# Mutating a nanobody against a BlaI/MecI/CopY family regulator

The target is a BlaI/MecI/CopY family transcriptional regulator from Actinomycetes: MSTSRRGLAAHFGPLELAILEVLWGGGEMDVAECVRRLRGDQAYTTVKTVMERLVVKGFLARRKEGRQYVYWPARPRAEVEQAVAAEQVRQLVDGFGDLAVANFVRAVREDADQLAQVRALLAEIEDDPR

The starting binder is a 116-residue nanobody: EVQLVESGGGLVQAGGSLGLSCSASGLTLRDADNGWYRQAPGKQREFVARIYVSGGTLYADTVKGRFTISRDNAKNTVYLQMNSLKPEDTAVYYCSSNTPSGGSYWGQGTLVTVSS

Modelled complex:
């Protein structure tokens, strides 16, 4: 499981994320096609219910095509990943203040790859502080 | 009245490139999600690419790395740049637009033929 998928898994239920992954890969489809692409033994009505909930939450869009709906991602994967990551960071900073910053620095210092990434991002912020 | 008009289709040899355009009237494309679909003879229509209001994009796996969707807001036009074309890309290509109000609009289609 990639790092970003682990982050999304903390925000979405397992079936919600599985459905989003299917739609991000396939573009648009009806419920029956989504069920076929899911690896699990999910019932059609269960998948339909979760897809409708994702529409209400703004993660899927839909249109009626004939007698059934077709669905597609309302937002691309990268946008959802960015929004989830930004919200998580904001919640940590809001809840813990200086402790969140100190622990971020500690965690980054112990991983040379992450430290290099932070240095690169800080350089970008200093060159374009928007 | 909303109209979407595709152009740029034609005959091209395998490995070649072709650019499609979709011009809109009665609709501001910047305010909608815009897409390209294609339908080969005897096949179901399939998704090709989408550009969101945000500017984010989504591609079908079969075209990733070869096709690029873009939008020119000043010209109210959506484009599909198709590179490294294969005979399997032969289809009628349709432009679509989905507005936040729930409207769904389609163009008439433009034929792309890729010869081997």
């Amino acid at each position: 499981m990639s790092t970003s998928r682990r982050g999304l898994a903390a925000h979405f239920g397992p079936l919600e994320l599985a459905i989003l992954e299917v739609l991000w890969g396939g573009g648009e489809m009806d419920v029956a096609e989504c069920v076929r692409r899911l690896r699990g033994d999910q019932a059609y009505t269960t998948v339909k219910t979760v897809m409708e909930r994702l529409v209400v939450k703004g993660f899927l869009a839909r249109r009626k095509e004939g007698r059934q709906y077709v669905y597609w991602p309302a937002r691309p994967r990268a946008e959802v990943e960015q929004a989830v990551a930004a919200e998580q960071v904001r919640q940590l900073v809001d809840g813990f203040g200086d402790l969140a910053v100190a622990n971020f620095v500690r965690a980054v210092r112990e991983d040379a790859d992450q430290l290099a990434q932070v240095r690169a991002l800080l350089a970008e912020i200093e060159d374009d502080p928007r | 009245e909303v109209q979407l008009v595709e152009s740029g289709g034609g005959l091209v040899q395998a490995g070649g490139s072709l650019g499609l355009s979709c011009s809109a009237s009665g609709l501001t494309l910047r305010d909608a999600d815009n897409g390209w679909y294609r339908q080969a003879p005897g096949k179901q229509r399939e998704f090709v690419a989408r550009i969101y209001v945000s500017g984010g994009t989504l591609y079908a796996d079969t075209v990733k790395g070869r096709f690029t969707i873009s939008r020119d807001n000043a010209k109210n036009t959506v484009y599909l740049q198709m590179n490294s074309l294969k005979p399997e890309d032969t289809a009628v290509y349709y432009c679509s637009s989905n507005t936040p109000s729930g409207g769904s609009y389609w163009g008439q289609g433009t034929l792309v033929t890729v010869s081997s």

The site spans target residues Trp24 to Glu28, strand residues around Arg63 and Trp72, and the stretch leading to Glu79. Numbering is sequential along each chain, without an antibody scheme. All structures here, and all verdicts on whether binding rises, falls or holds, are computed rather than measured.

In the binder's CDR2, Arg50, Tyr52, Ser54 and Leu58 meet this surface. From its framework, Tyr37 hydrogen-bonds to target Glu28, Phe47 rests on target Gly27, and Arg45 pairs with target Glu65 while lying near the like-charged target Arg63. This design is the first lead, and each step mutates the current lead.

## Step 1: Glutamate in place of Tyr52

Binder Tyr52 hydrogen-bonds to the backbone of target Pro73 and lies along target Ala74, Arg75 and Pro76. Putting glutamate here should make binding much weaker. No reliable pose emerges, probably because a carboxylate is costly to bury where the ring covered the loop.

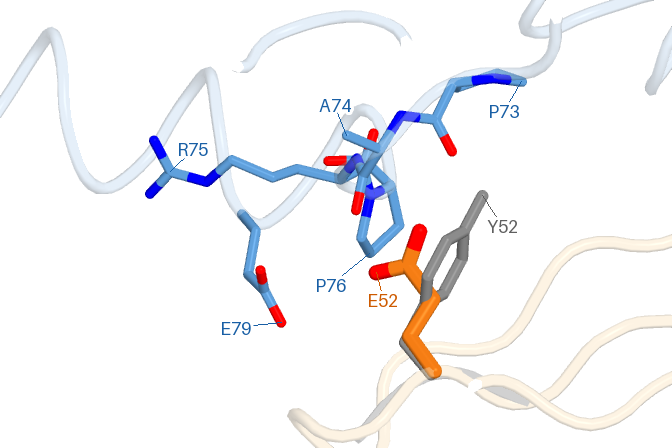
Glutamate in place of Tyr52, overlaid on the earlier pose near target Pro73 to Pro76, with the old side chain gray, the new one orange and target residues blue. The close-ups each come from a single predicted structure, whose polar contacts are dashed; the text goes by what most predictions agree on, which may be fewer bonds.

## Step 2: Phenylalanine in place of Asp33, histidine in place of Ser54

Binder Asp33, in CDR1, has no steady partner, while Ser54 hydrogen-bonds to target Glu79. The predicted outcome of changing both is a decline in binding. The variant cannot be placed with confidence. Losing the serine's bond may matter, but either mutation could be responsible.

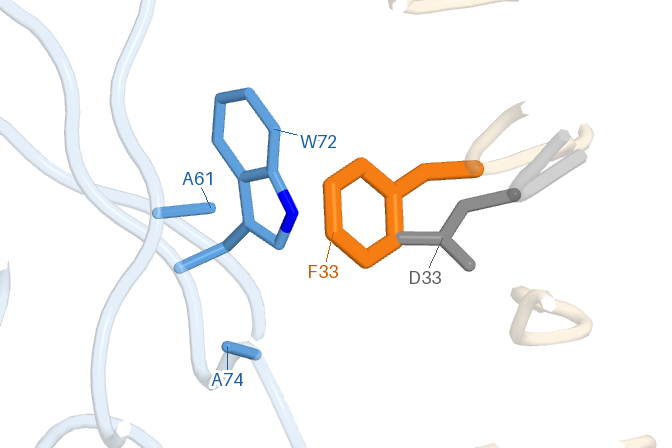
Phenylalanine in place of Asp33, with target Ala61, Trp72 and Ala74.

## Step 3: Glycine in place of Ser54, valine in place of Leu58

Binder Ser54 bonds to target Glu79, and Leu58 rests against target Trp24, Gly27 and Pro73. According to the prediction, this variant binds worse than the current lead. Its pose is uncertain. Both mutations trim side chains, so lost reach is a plausible cause.

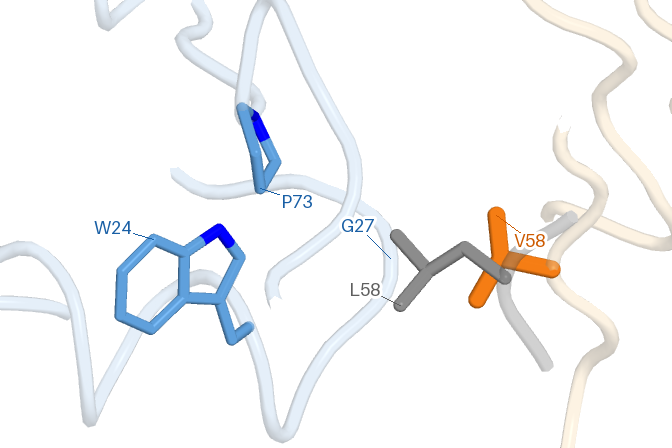
Valine in place of Leu58, with target Trp24, Gly27 and Pro73.

## Step 4: Aspartate in place of Tyr52, valine in place of Leu58

Binder Tyr52 covers target Pro73 to Pro76, and Leu58 the patch around target Trp24. Judged against the current lead, the variant's modelled hold is far looser. No dependable arrangement is found. The result echoes the acid in step 1, though valine may contribute.

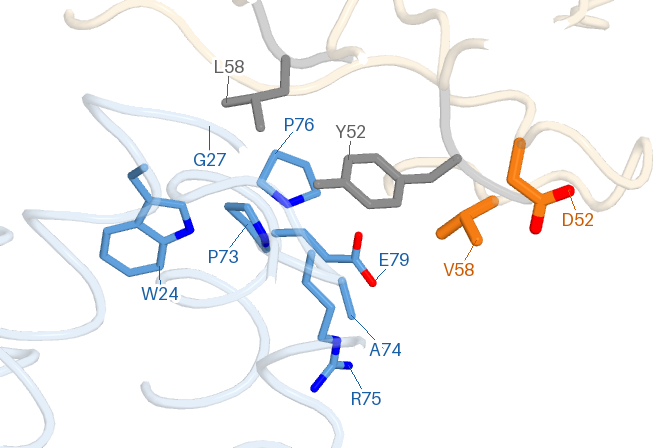
Aspartate in place of Tyr52 and valine in place of Leu58, with target Trp24, Gly27 and Pro73 to Pro76.

## Step 5: Tyrosine in place of Arg50

Binder Arg50 forms a salt bridge with target Glu28 and leans on target Trp72. With tyrosine here, binding is expected to fall sharply. The complex is left unresolved. Tyrosine could plausibly lie against a tryptophan, but it offers the glutamate no positive charge.

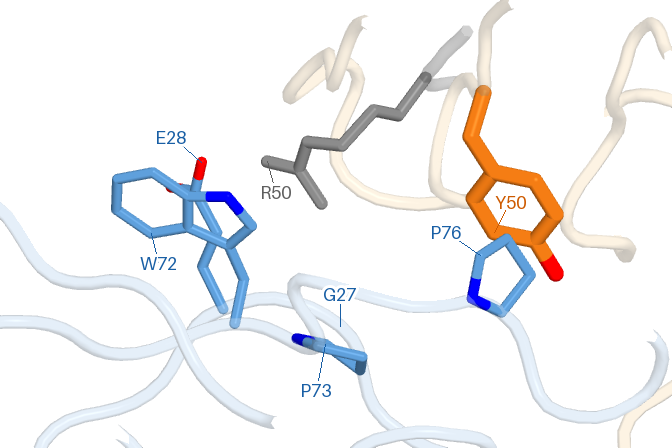
Tyrosine in place of Arg50, with target Glu28 and Trp72.

## Step 6: Isoleucine in place of Tyr52

This mutation removes the binder ring that lies along target Ala74 to Pro76 and the bond to target Pro73. The variant is predicted to be a comparable hit to the current lead, which is retained.

Ile52 still touches target Arg75 and Pro76. Binder Asp33 and Tyr37 gain hydrogen bonds to target Trp72 and Arg63, respectively, while Leu58 leaves target Trp24. Nonpolar packing, perhaps helped by these new bonds, appears able to stand in for the tyrosine.

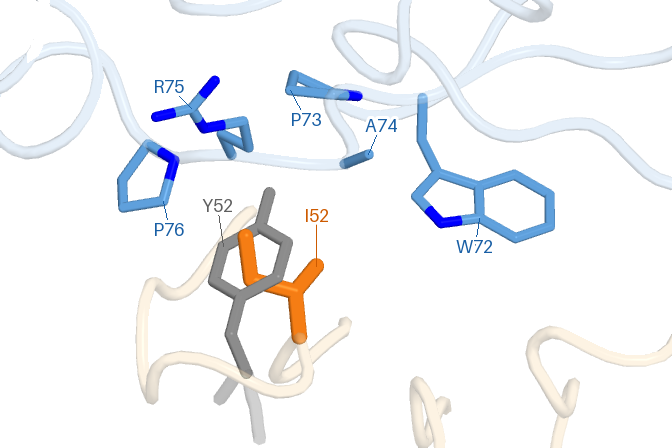
Isoleucine in place of Tyr52, with target Trp72 to Pro76.

## Step 7: Asparagine in place of Ser54

Binder Ser54, the partner of target Glu79, now changes alone. Introducing asparagine should weaken binding greatly. There is no trustworthy pose to inspect. Asparagine can also donate hydrogen bonds, so the serine's particular size and geometry may be what counts.

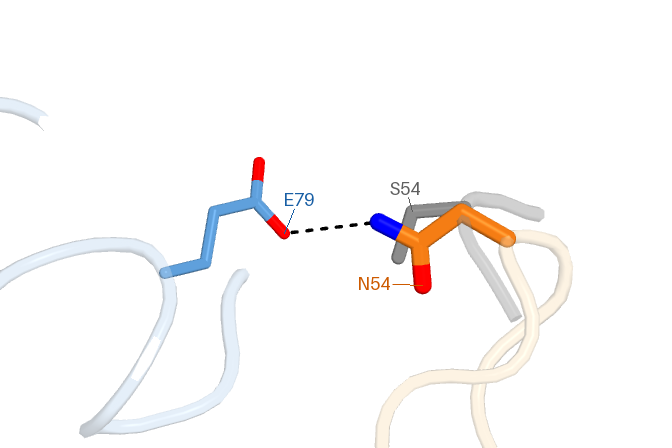
Asparagine in place of Ser54, with target Glu79.

## Step 8: Tyrosine in place of Arg50, aspartate in place of Ser104

Binder Arg50 engages target Glu28 and Trp72, whereas Ser104, in CDR3, has no lasting contact. The computed outcome is a steep decline in binding, with no settled pose. The tyrosine was damaging alone, so little can be learned about the aspartate.

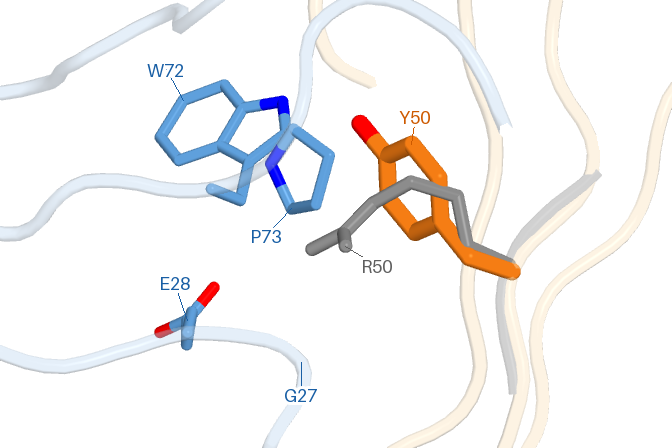
Tyrosine in place of Arg50, overlaid on the earlier pose near target Glu28 and Trp72.

## Step 9: Valine in place of Asn98

Binder Asn98, in CDR3, only grazes target Trp72. The variant's predicted hold is about as firm as the current lead's, and the mutation is not kept. Val98 finds no steady partner, although binder Tyr37 gains a hydrogen bond to target Arg63. The asparagine apparently contributes little.

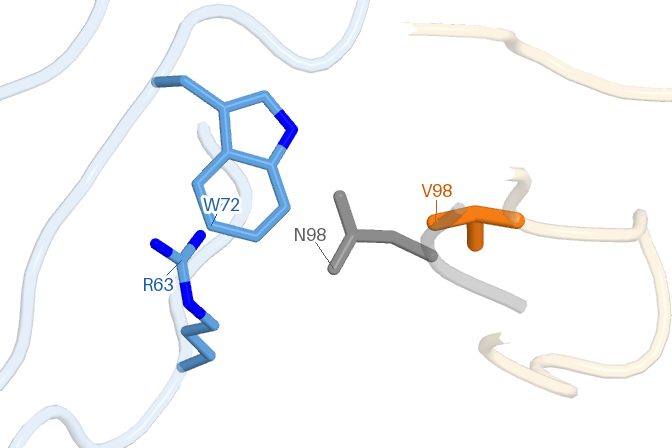
Valine in place of Asn98, with target Arg63 and Trp72.

## Step 10: Tryptophan in place of Ser104

Binder Ser104 makes no consistent contact with the target. Once tryptophan is introduced, binding is expected to drop far below that of the current lead. No clear pose results, and the serine's contacts do not explain the loss. The large, rigid ring may crowd the interface or distort CDR3.

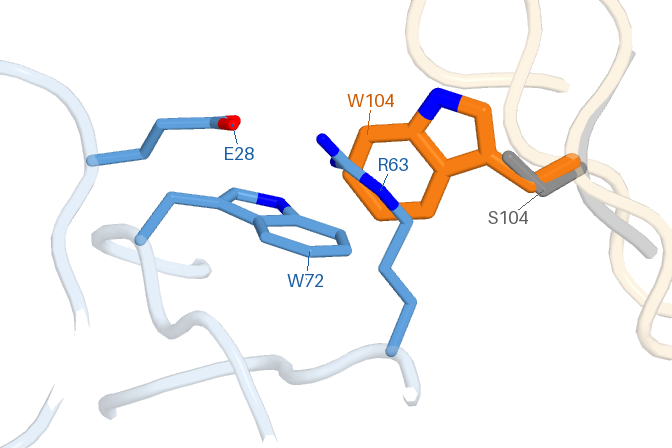
Tryptophan in place of Ser104, overlaid on the earlier pose near target Glu28, Arg63 and Trp72.

## Step 11: Lysine in place of Arg50, threonine in place of Ser104

Both mutations are conservative, one at the binder's bridge to target Glu28 and the other at a position without a steady partner. According to the prediction, the variant binds far worse than the current lead. Its placement is doubtful. Charge alone may be insufficient at position 50, though threonine's effect is not separated.

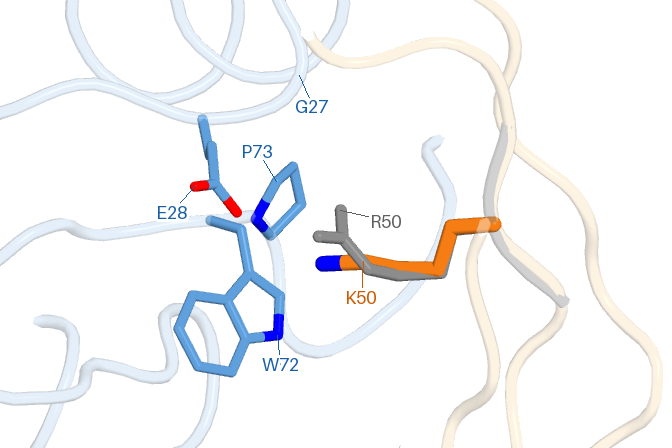
Lysine in place of Arg50, overlaid on the earlier pose near target Glu28 and Trp72.

## Step 12: Aspartate in place of Tyr52, alanine in place of Asn98

Binder Tyr52 lines target Pro73 to Pro76, while Asn98 brushes target Trp72. The variant's modelled hold is much looser than the current lead's, and no convincing complex forms. Since position 98 tolerated valine, the acid at 52 is the likelier cause.

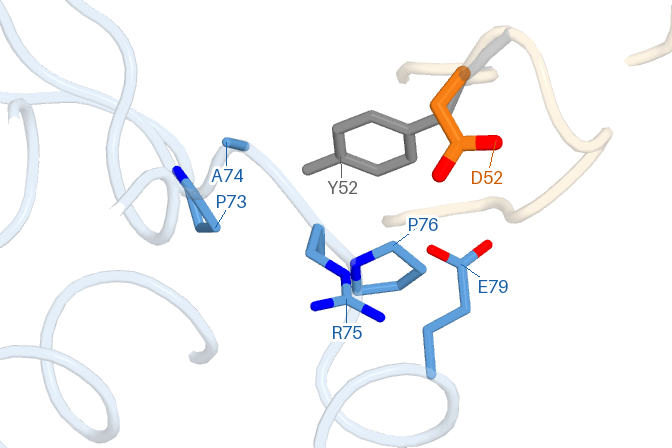
Aspartate in place of Tyr52, overlaid on the earlier pose near target Pro73 to Pro76.

## Step 13: Glutamate in place of Gly102, methionine in place of Ser104

Neither original residue, both in the binder's CDR3, touches the target steadily. Adding the pair of mutations should make binding tighter, and the variant becomes the current lead.

Met104 lies against target Arg63, while Glu102 has no regular partner. Flexible methionine may fit along the arginine where tryptophan could not, and glutamate might influence loop shape or charge balance. Neither is tested alone, so the credit belongs to the pair.

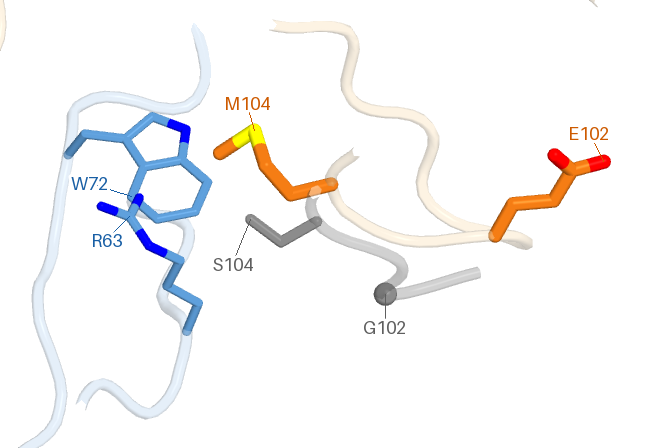
Methionine in place of Ser104 and glutamate in place of Gly102, with target Arg63 and Trp72.

## Step 14: Lysine in place of Arg50

In the new lead, binder Arg50 still contacts target Glu28 and Trp72. The predicted outcome of lysine alone is a large decline in binding, without a credible pose. Because the charge is preserved, arginine's longer reach and flat guanidinium group are probably needed to engage both partners.

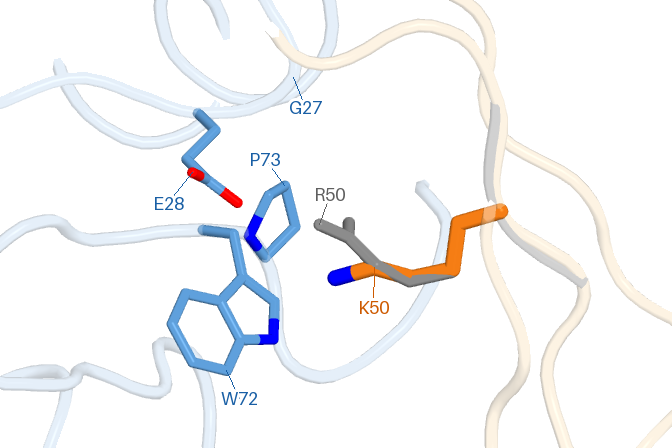
Lysine in place of Arg50, overlaid on the earlier pose near target Gly27, Glu28, Trp72 and Pro73.

## Step 15: Tyrosine in place of Arg50, leucine in place of Tyr52

These binder positions meet target Glu28 and Trp72 to Pro76. The variant is predicted to bind far worse than the current lead. Its geometry remains undetermined. Losing the arginine could explain the whole effect, so leucine cannot be judged.

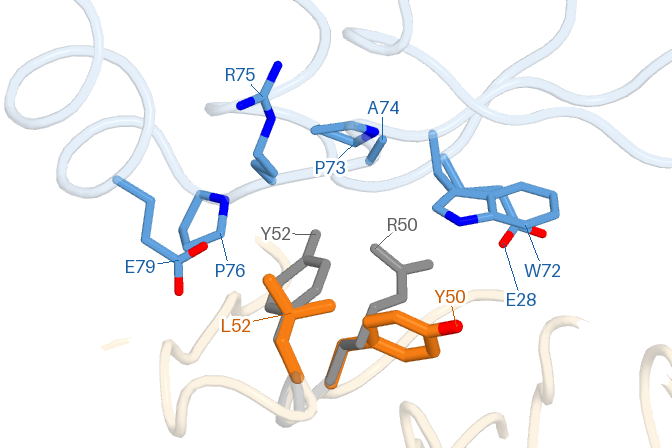
Leucine in place of Tyr52 and tyrosine in place of Arg50, overlaid on the earlier pose near target Glu28 and Trp72 to Pro76.

## Step 16: Tyrosine in place of Asn98

Binder Asn98 makes only glancing contact with target Trp72. Judged against the current lead, the variant's computed hold is firmer, and it takes over as lead.

Tyr98 settles against target Ala61 and Trp72, and binder Tyr52 gains packing against target Pro73. The aromatic ring seems to span a gap that asparagine and valine are too short to fill.

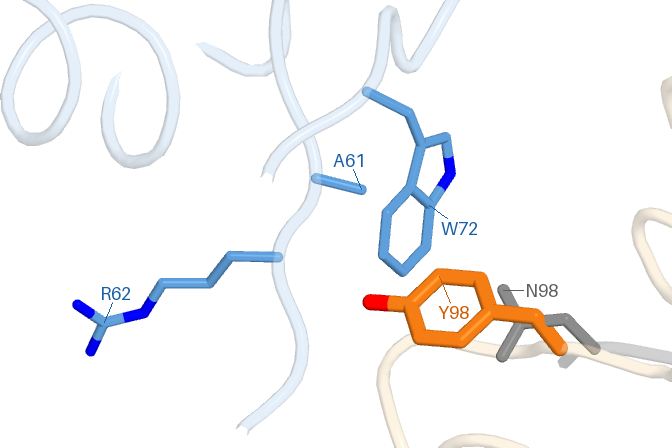
Tyrosine in place of Asn98, with target Ala61, Arg62 and Trp72.

## Step 17: Histidine in place of Leu58, arginine in place of Tyr98

Binder Leu58 now touches target Trp24 and Pro73, and Tyr98 covers target Ala61 and Trp72. With both replaced, binding is expected to decrease greatly, so the lead stands.

His58 keeps the leucine's partners, adds target Gly27 and hydrogen-bonds to the backbone of target Trp24. Arg98 retains only target Trp72. Packing is also lost between binder Tyr52 and target Pro73, binder Met104 and target Trp72, and binder Trp106 and target Arg63. These losses may outweigh the new bond, though neither mutation can be singled out.

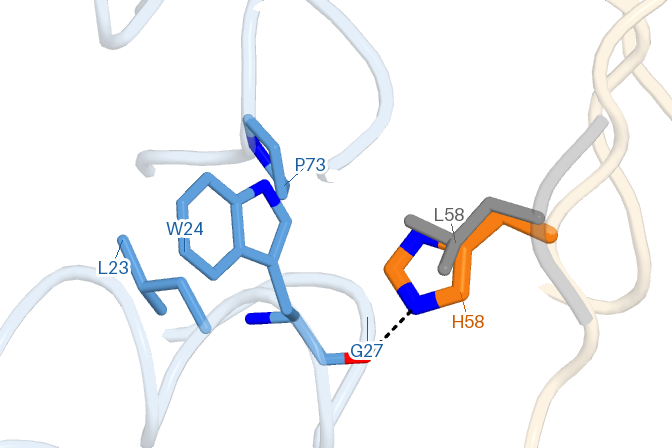
Histidine in place of Leu58, with target Trp24, Gly27 and Pro73.

## The resulting design

The best design comes from step 16, with tyrosine in place of Asn98, glutamate in place of Gly102 and methionine in place of Ser104: EVQLVESGGGLVQAGGSLGLSCSASGLTLRDADNGWYRQAPGKQREFVARIYVSGGTLYADTVKGRFTISRDNAKNTVYLQMNSLKPEDTAVYYCSSYTPSEGMYWGQGTLVTVSS

It is predicted to bind far better than the starting nanobody, with moderate confidence in the modelled interface.

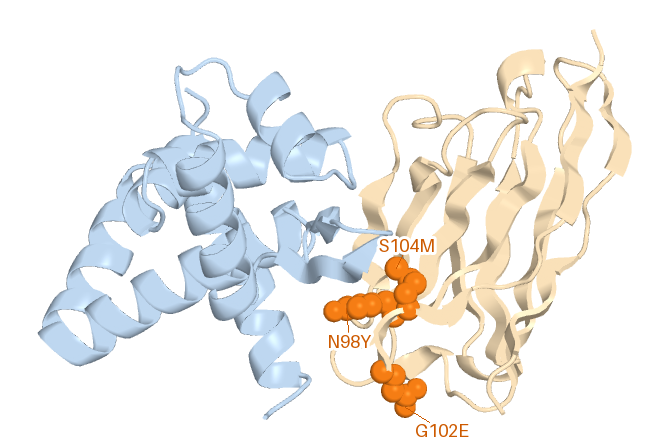
The whole final complex, with the target pale blue, the binder pale orange and the mutated side chains as orange spheres.

## What this target wants from a binder

The predictions favor keeping arginine at binder position 50 against target Glu28 and Trp72, and serine at 54 facing target Glu79. Position 52 suits a side chain that can pack on target Arg75 and Pro76, either tyrosine or isoleucine. Leucine remains the choice at 58, although it was never changed alone. Binder Tyr37, Arg45, Phe47 and Trp106 supply framework contacts whose importance is untested.

The predicted gains lie in the binder's CDR3: tyrosine at 98 over target Ala61 and Trp72, and methionine at 104, accompanied by Glu102, against target Arg63 and Trp72. The predictions disfavor acids at 52, lysine or tyrosine at 50, asparagine at 54 and tryptophan at 104.